User: How does a binder grip a site where charged side chains surround a few aliphatic and aromatic ones? The target is CutA1, the divalent ion tolerance protein, and the binder is a nanobody.

Target: MVLPEFAVVFCTAPAGEAEALARALVDARLAACVNVVDVHSCFRWKGTVENEAERLLVAKTQHRLLEPLIERIRELHSYETPEIIALPIVGGYAPYLDWVREETA

Starting nanobody: EVQLVESGGGLVQPGGSLRLSCAASGFTFSKYNMSWVRQAPGKGLEWVATIFAVDNLTDYVDSVKGRFTISRDNAKKSLYLQMNSLRAEDTAVYYCAKGPPSPGDFDYRGQGTLVTVSS

This is the structural model for those sequences.
């Protein structure tokens, strides 16, 4: 059975917060791994299209942990409405997914 | 109205130390992440350090790690930057900022305090 037991979570953060946020999520066992990737964002803000350098966090975790993970991000994140979105992991390399389960137990 | 007032800058020799202060008012200081940013002559703004409102998590730009320490005192609504082992390249106007120095919701910074590191 293919279950949405696991999820990947994307969260965008400013450079000054991204690495500390990633460490906090791993330390709390809310994510097994968080990749931090340099990105350039393009978005509309107060009527103007802006282009900015930010960081993208890619967190691997269990679906059951989404609520506490989102809450922890919101607690730490400077943005009032941060980007936090989750996608189901529909499959993968089983030993890796077992590791994700173990590190978020 | 958010107000941030930096102080503590000055002229110092390489290897010296300075402690910057920022007095905050007009918002619930304890609920916001706070940052220091700096602008060297002829350069753009560079993020220096952030201290989180929660758990006192901190992070620093690589060039200052081990030399600078950001701290806060929520009772005094104050932010600090202890700068040790100063180098000529640390010469800049230093600004206290509410939140990160990134796009979107970077609301306010103070007027700045000048740090000059020179022989």
């Amino acid at each position: 059975m293919v279950l949405p037991e696991f999820a990947v979570v994307f969260c965008t953060a400013p450079a000054g917060e991204a690495e500390a946020l990633a460490r906090a999520l791993v330390d709390a066992r809310l994510a097994a791994c968080v990749n931090v990737v340099d990105v350039h964002s393009c978005f509309r803000w107060k009527g103007t299209v802006e282009n900015e350098a930010e960081r993208l966090l890619v967190a691997k975790t269990q679906h059951r942990l989404l609520e506490p993970l989102i809450e922890r991000i919101r607690e730490l994140h400077s943005y009032e409405t941060p980007e936090i979105i989750a996608l189901p992991i529909v499959g993968g390399y089983a030993p890796y997914l077992d590791w994700v389960r173990e590190e978020t137990a | 109205e958010v107000q941030l007032v930096e102080s503590g800058g000055g002229l110092v020799q390489p290897g010296g130390s300075l402690r910057l202060s920022c007095a905050a008012s007009g918002f619930t200081f304890s609920k916001y992440n706070m940052s220091w940013v700096r602008q060297a002559p002829g350069k753009g703004l560079e993020w220096v350090a952030t201290i989180f409102a929660v758990d006192n998590l901190t992070d620093y730009v690589d060039s200052v790690k081990g030399r600078f320490t950001i701290s806060r005192d929520n009772a005094k609504k104050s932010l600090y930057l202890q700068m040790n082992s100063l180098r000529a390249e640390d010469t800049a106007v230093y600004y206290c900022a509410k939140g990160p120095p990134s796009p979107g919701d970077f609301d306010y910074r103070g007027q700045g305090t000048l740090v000059t590191v020179s022989s």

Reply: It has to cover nonpolar surface while finding partners for the polar groups it buries. Every structure and outcome here is a prediction, with no binding measurement behind it. Each design is compared with the parent, the best nanobody so far, and numbering is sequential rather than by an antibody scheme.

User: Is the Gly99 to Arg design predicted to bind more strongly?

Reply: Yes, it appears to. In CDR3, glycine only grazes target Ser78, whereas arginine rests against target Pro14, probably filling vacant space. Arg99 is carried forward.

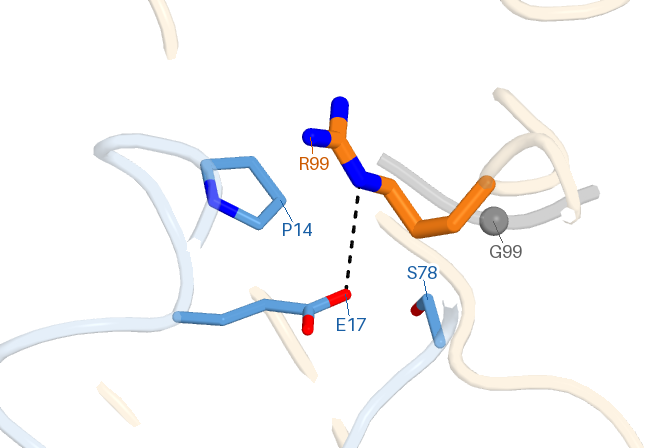
Gly99 to Arg, with the old residue gray, the new one orange, and target Pro14, Glu17 and Ser78 blue. Throughout, dashed lines are the polar contacts of just the one model drawn; the text counts only contacts that most of the models share.

User: Does Phe52 to Leu improve binding?

Reply: No, a regression is predicted. This CDR2 ring lies against target Glu17, Ala20 and Leu76, and leucine loses Glu17. Binder Thr50 and Asp59 gain contacts, but apparently too little to offset the smaller side chain.

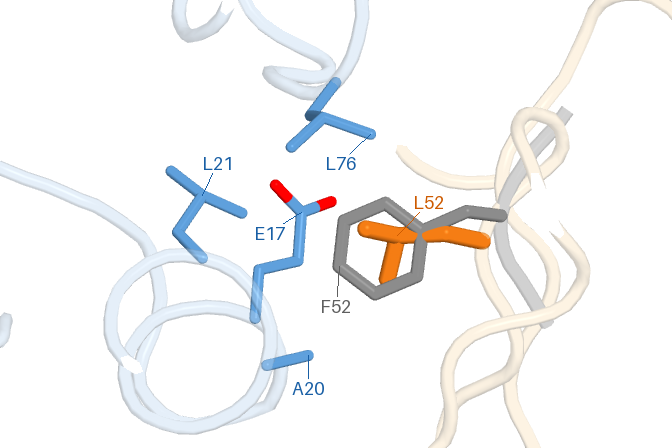
Phe52 to Leu, with target Glu17, Ala20, Leu21 and Leu76.

User: Can I order Asn33 to Thr without losing binding?

Reply: No, predicted binding drops sharply. In CDR1, Asn33 hydrogen-bonds to target Glu17, Ser78 and the Leu76 backbone. The threonine design has no reliable placement, perhaps because a shorter, branched side chain cannot bridge those partners.

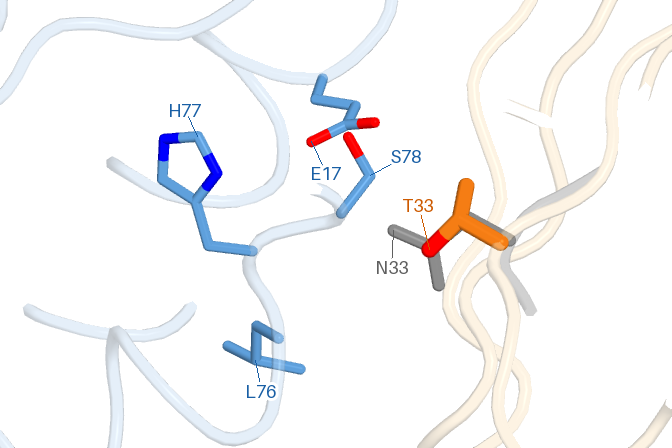
Asn33 to Thr, with target Glu17, Leu76, His77 and Ser78.

User: Is Pro100 to Val expected to bind more strongly?

Reply: No, it appears comparable. Either residue at this CDR3 position only brushes target Ser78 and Tyr79, and the parent keeps proline.

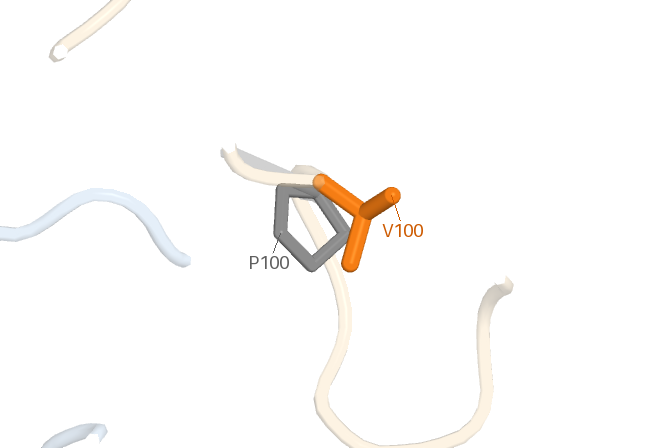
Pro100 to Val, with no target residue near enough to draw.

User: Is Pro100 to Ser an improvement?

Reply: Yes, a predicted improvement. Serine itself makes just as little contact, but binder Arg99 now settles against target Ser78 and Tyr79. Serine may allow a loop adjustment that rigid proline and branched valine resist. Ser100 joins the parent.

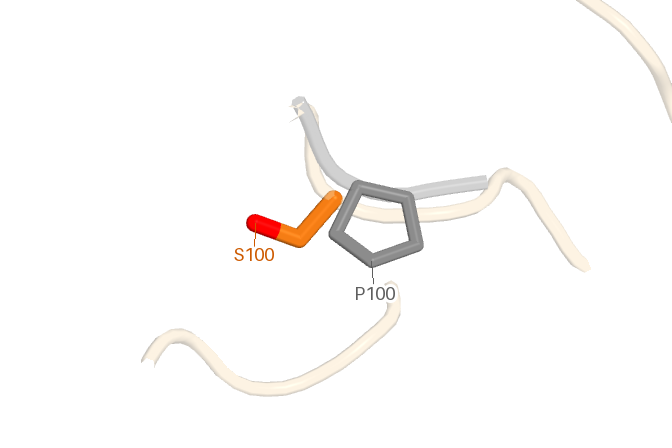
Pro100 to Ser, with no target residue within drawing range.

User: Can I swap Asp59 to Lys and keep binding?

Reply: No, a large loss is expected. In CDR2, Asp59 forms a salt bridge with target Arg23, despite lying near target Glu19. Lysine leaves the complex uncertain, and repulsion from Arg23 plausibly outweighs any attraction to Glu19.

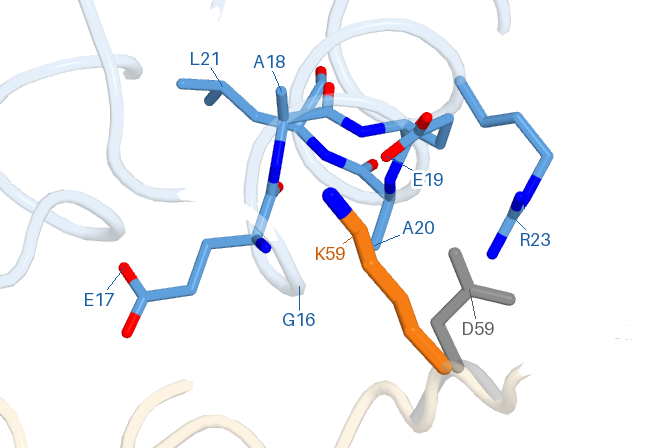
Asp59 to Lys laid onto the parent's pose, with target Glu19, Ala20 and Arg23.

User: Is Leu57 to Gln predicted to strengthen binding?

Reply: No, it appears far weaker. Leu57 in CDR2 leans on target Leu76, and the glutamine design cannot be placed with confidence. A polar amide probably suits this hydrophobic contact poorly.

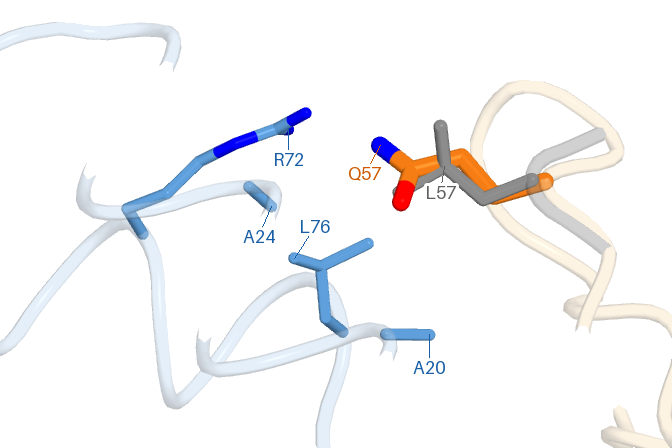
Leu57 to Gln, with target Ala20, Ala24, Arg72 and Leu76.

User: Does Thr50 to Leu represent an improvement?

Reply: No, a computed regression. This CDR2 threonine hydrogen-bonds to the backbone of target Gly16. Leucine instead presses on target Glu17, binder Asn33 loses its packing there, and binder Lys65 nears the like-charged target Arg23. Both the missing hydroxyl and the added bulk may contribute.

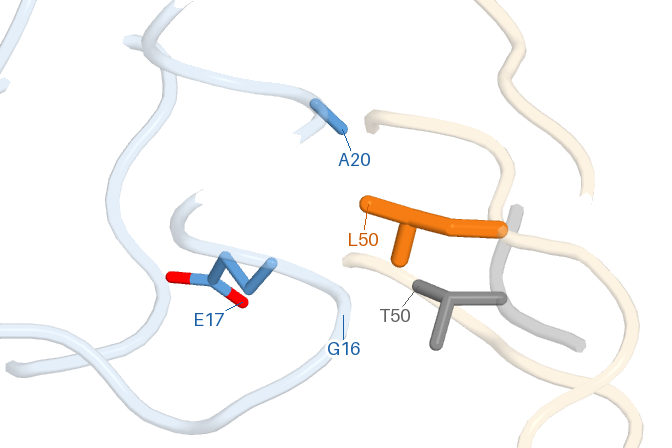
Thr50 to Leu, with target Gly16, Glu17 and Ala20.

User: Can I order Phe52 to Trp without sacrificing binding?

Reply: No, modelled binding falls steeply. Phenylalanine fits against target Glu17, Ala20 and Leu76, while tryptophan yields no dependable arrangement. Since leucine also does worse, the space seems sized for a single ring.

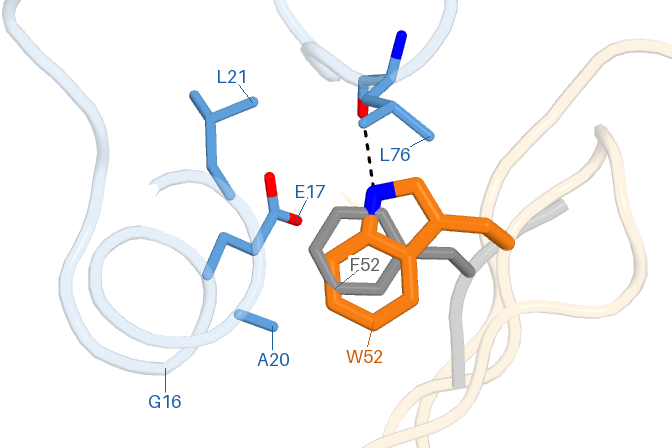
Phe52 to Trp, with target Gly16, Glu17, Ala20 and Leu76.

User: Is Pro103 to Arg predicted to bind more strongly?

Reply: Yes, it appears stronger. At this CDR3 position, arginine keeps proline's contacts with target Phe43 and Tyr79, adding a hydrogen bond to target Ser41 and a salt bridge to target Glu54. Its long chain seems to cross the aromatic surface and deliver a charge to the acid. Binder Arg99 also pairs with target Glu17, though binder Asn33 loses packing there. Arg103 is kept.

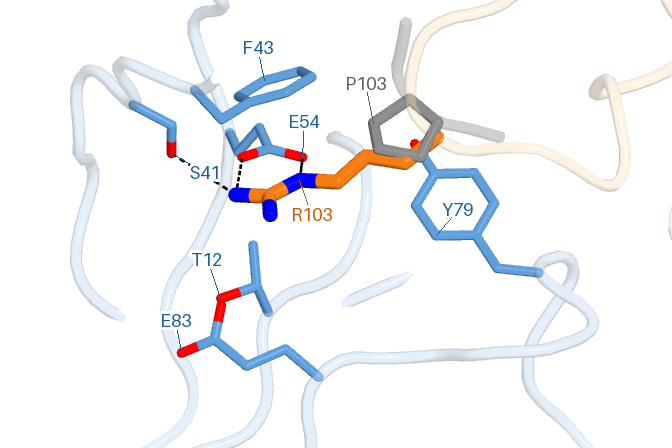
Pro103 to Arg, with target Ser41, Phe43, Glu54, Tyr79 and Glu83.

User: Does Pro101 to Lys improve on that parent?

Reply: Yes, an improvement is predicted. Both residues lie against target Glu80 and share a backbone-to-backbone hydrogen bond with it. Elsewhere, binder Asp59 gains contact with target Ala20, while binder Arg99 loses packing on target Pro14, Ser78 and Tyr79. These shifts do not clearly explain the gain, though a positive charge in CDR3 near Glu80 may help. Lys101 is carried forward.

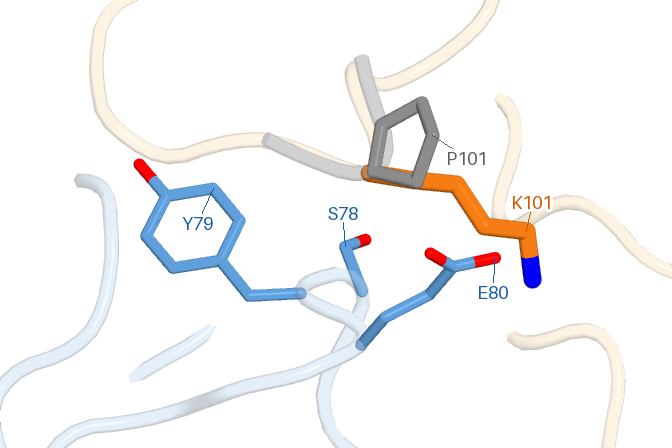
Pro101 to Lys, with target Ser78, Tyr79 and Glu80.

User: Can I change Asp59 to Trp without losing binding?

Reply: No, binding is expected to drop. Tryptophan spreads over target Glu19, Ala20 and Arg23, but gives up the Arg23 salt bridge and a hydrogen bond to the Ala20 backbone. Binder Thr58 also loses its backbone bond to Arg23. The added surface apparently cannot replace these polar links.

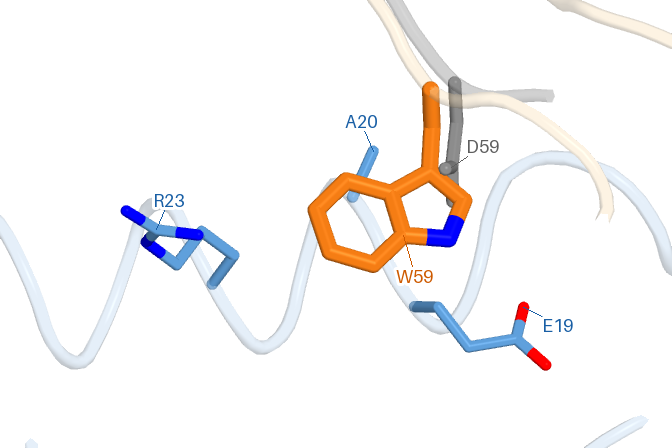
Asp59 to Trp, with target Glu19, Ala20 and Arg23.

User: Is Leu57 to Arg predicted to bind more tightly?

Reply: No, it appears much weaker. Leucine covers target Ala20 and Leu76 in this parent, and arginine gives no trustworthy complex. Together with glutamine, this suggests that the patch needs a nonpolar partner.

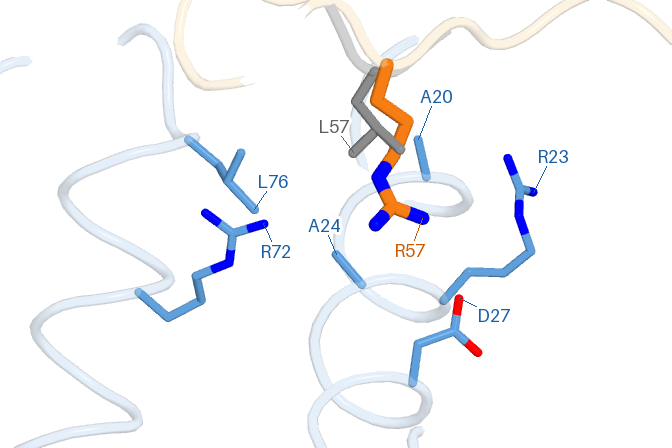
Leu57 to Arg laid onto the parent's pose, with target Ala20, Arg23, Arg72 and Leu76.

User: Is Asp105 to Tyr an improvement?

Reply: No, a large predicted regression. In CDR3, Asp105 rests on and hydrogen-bonds to target Trp45, and forms a salt bridge with target Lys46. Tyrosine merely skims target Glu52. Binder Arg99 regains target Pro14 and Ser78, but that seems poor compensation for the lost carboxylate.

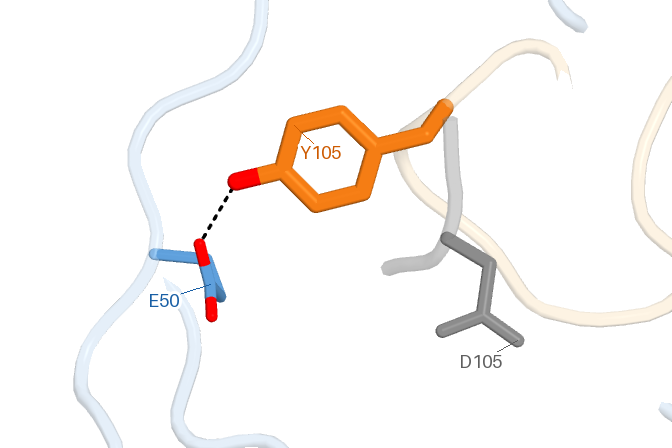
Asp105 to Tyr, with the parent laid onto the new pose and target Glu50 drawn.

User: Can I order Asp107 to Gln and expect binding to hold?

Reply: No, predicted binding drops. Neither residue at this CDR3 position touches the target consistently, so the contacts do not explain the loss.

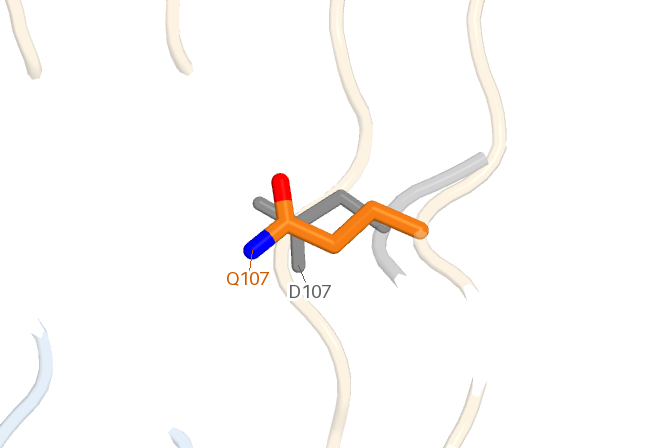
Asp107 to Gln, with no target residue close enough to show.

User: Is Arg103 to Ile expected to bind more strongly?

Reply: No, it appears far weaker. Isoleucine still touches target Phe43, Glu54 and Tyr79, and binder Asn33 regains packing on target Glu17. However, the parent's salt bridges to target Glu54 and Glu83 vanish, suggesting that charge supplies much of arginine's advantage.

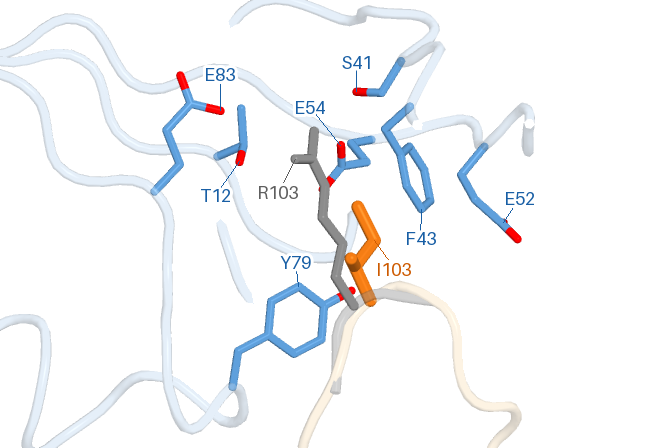
Arg103 to Ile, with target Phe43, Glu54, Tyr79 and Glu83.

User: Does Lys101 to Arg improve binding?

Reply: No, computed binding is about the same. Arginine keeps the backbone bond with target Glu80, trading packing there for a hydrogen bond to the backbone of target Ser78. Either positive residue seems acceptable, and lysine stays.

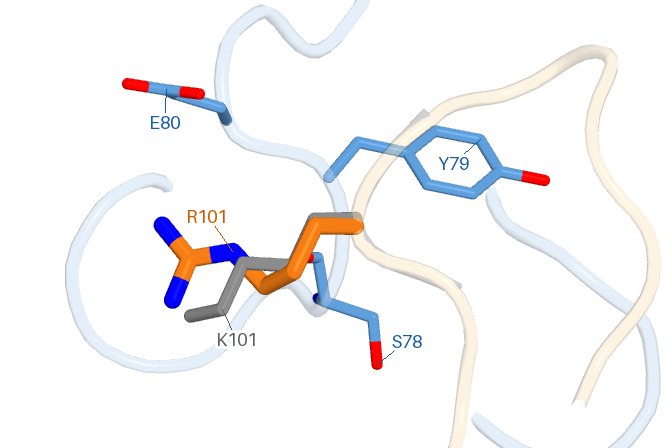
Lys101 to Arg, with target Ser78, Tyr79 and Glu80.

User: Can I make the Arg103 to Asn substitution without losing binding?

Reply: No, a steep drop is predicted. Asparagine meets target Trp45 in place of Phe43, Glu54, Tyr79 and Glu83, and binder Asp105 loses its hold on target Trp45 and Lys46. A short, neutral residue here seems to unsettle the neighbouring loop as well.

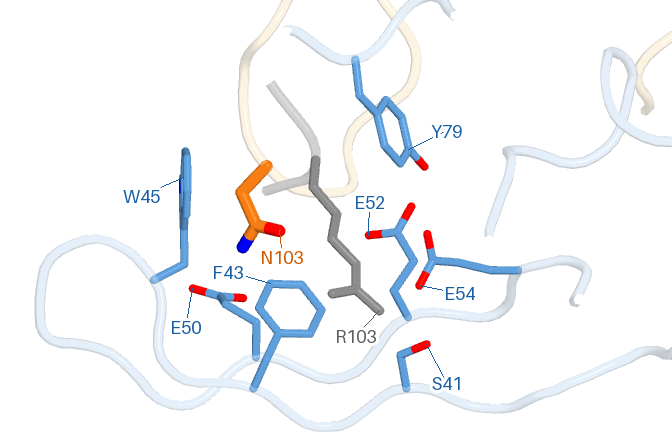
Arg103 to Asn, with target Phe43, Trp45, Glu54 and Tyr79.

User: In the current parent, is Asp59 to Lys predicted to bind more strongly?

Reply: No, it again appears far weaker. Aspartate bonds to target Arg23 and the Ala20 backbone, while lysine gives no convincing docking. The intervening CDR3 substitutions apparently cannot rescue this charge reversal.

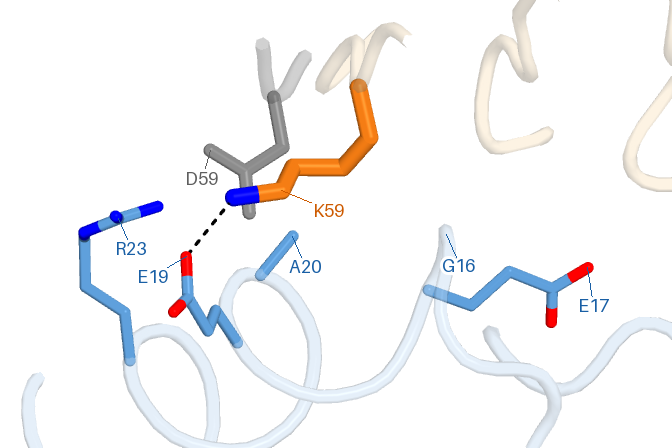
Asp59 to Lys, with target Gly16, Glu17, Glu19, Ala20 and Arg23.

User: Which design ranks best overall?

Reply: The one combining Gly99 to Arg, Pro100 to Ser, Pro101 to Lys and Pro103 to Arg. It is predicted to bind far better than the start, with a confidently modelled interface.

Its sequence: EVQLVESGGGLVQPGGSLRLSCAASGFTFSKYNMSWVRQAPGKGLEWVATIFAVDNLTDYVDSVKGRFTISRDNAKKSLYLQMNSLRAEDTAVYYCAKRSKSRGDFDYRGQGTLVTVSS

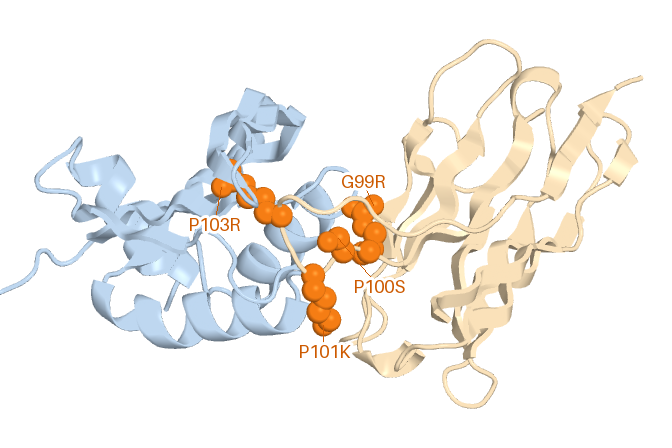
The whole final complex, with the target pale blue, the binder pale orange and the side chains that differ from the start as orange spheres.

User: What does this target want from a binder?

Reply: Against the target's helices and adjoining loops, the predictions favor a close fit. Binder Phe52 and Leu57 cover target Ala20 and Leu76, binder Asn33 and Thr50 supply hydrogen bonds from small polar side chains, and binder Asp59 pairs with target Arg23.

In CDR3, they favor charges matched to their local partners. Arg103 crosses target Phe43 and Tyr79 to reach Glu54 and Glu83, Arg99 meets target Glu17, lysine or arginine at 101 sits by target Glu80, and Asp105 engages target Trp45 and Lys46. Ser100 and Asp107 are preferred despite making little direct contact.

The substitutions to avoid, by these predictions, are those that resize the ring at binder position 52, make 57 polar, disturb the hydrogen bonds at 33 or 50, remove the acids at 59 or 105, or neutralize 103. In these designs, packing alone does not make up for a lost salt bridge.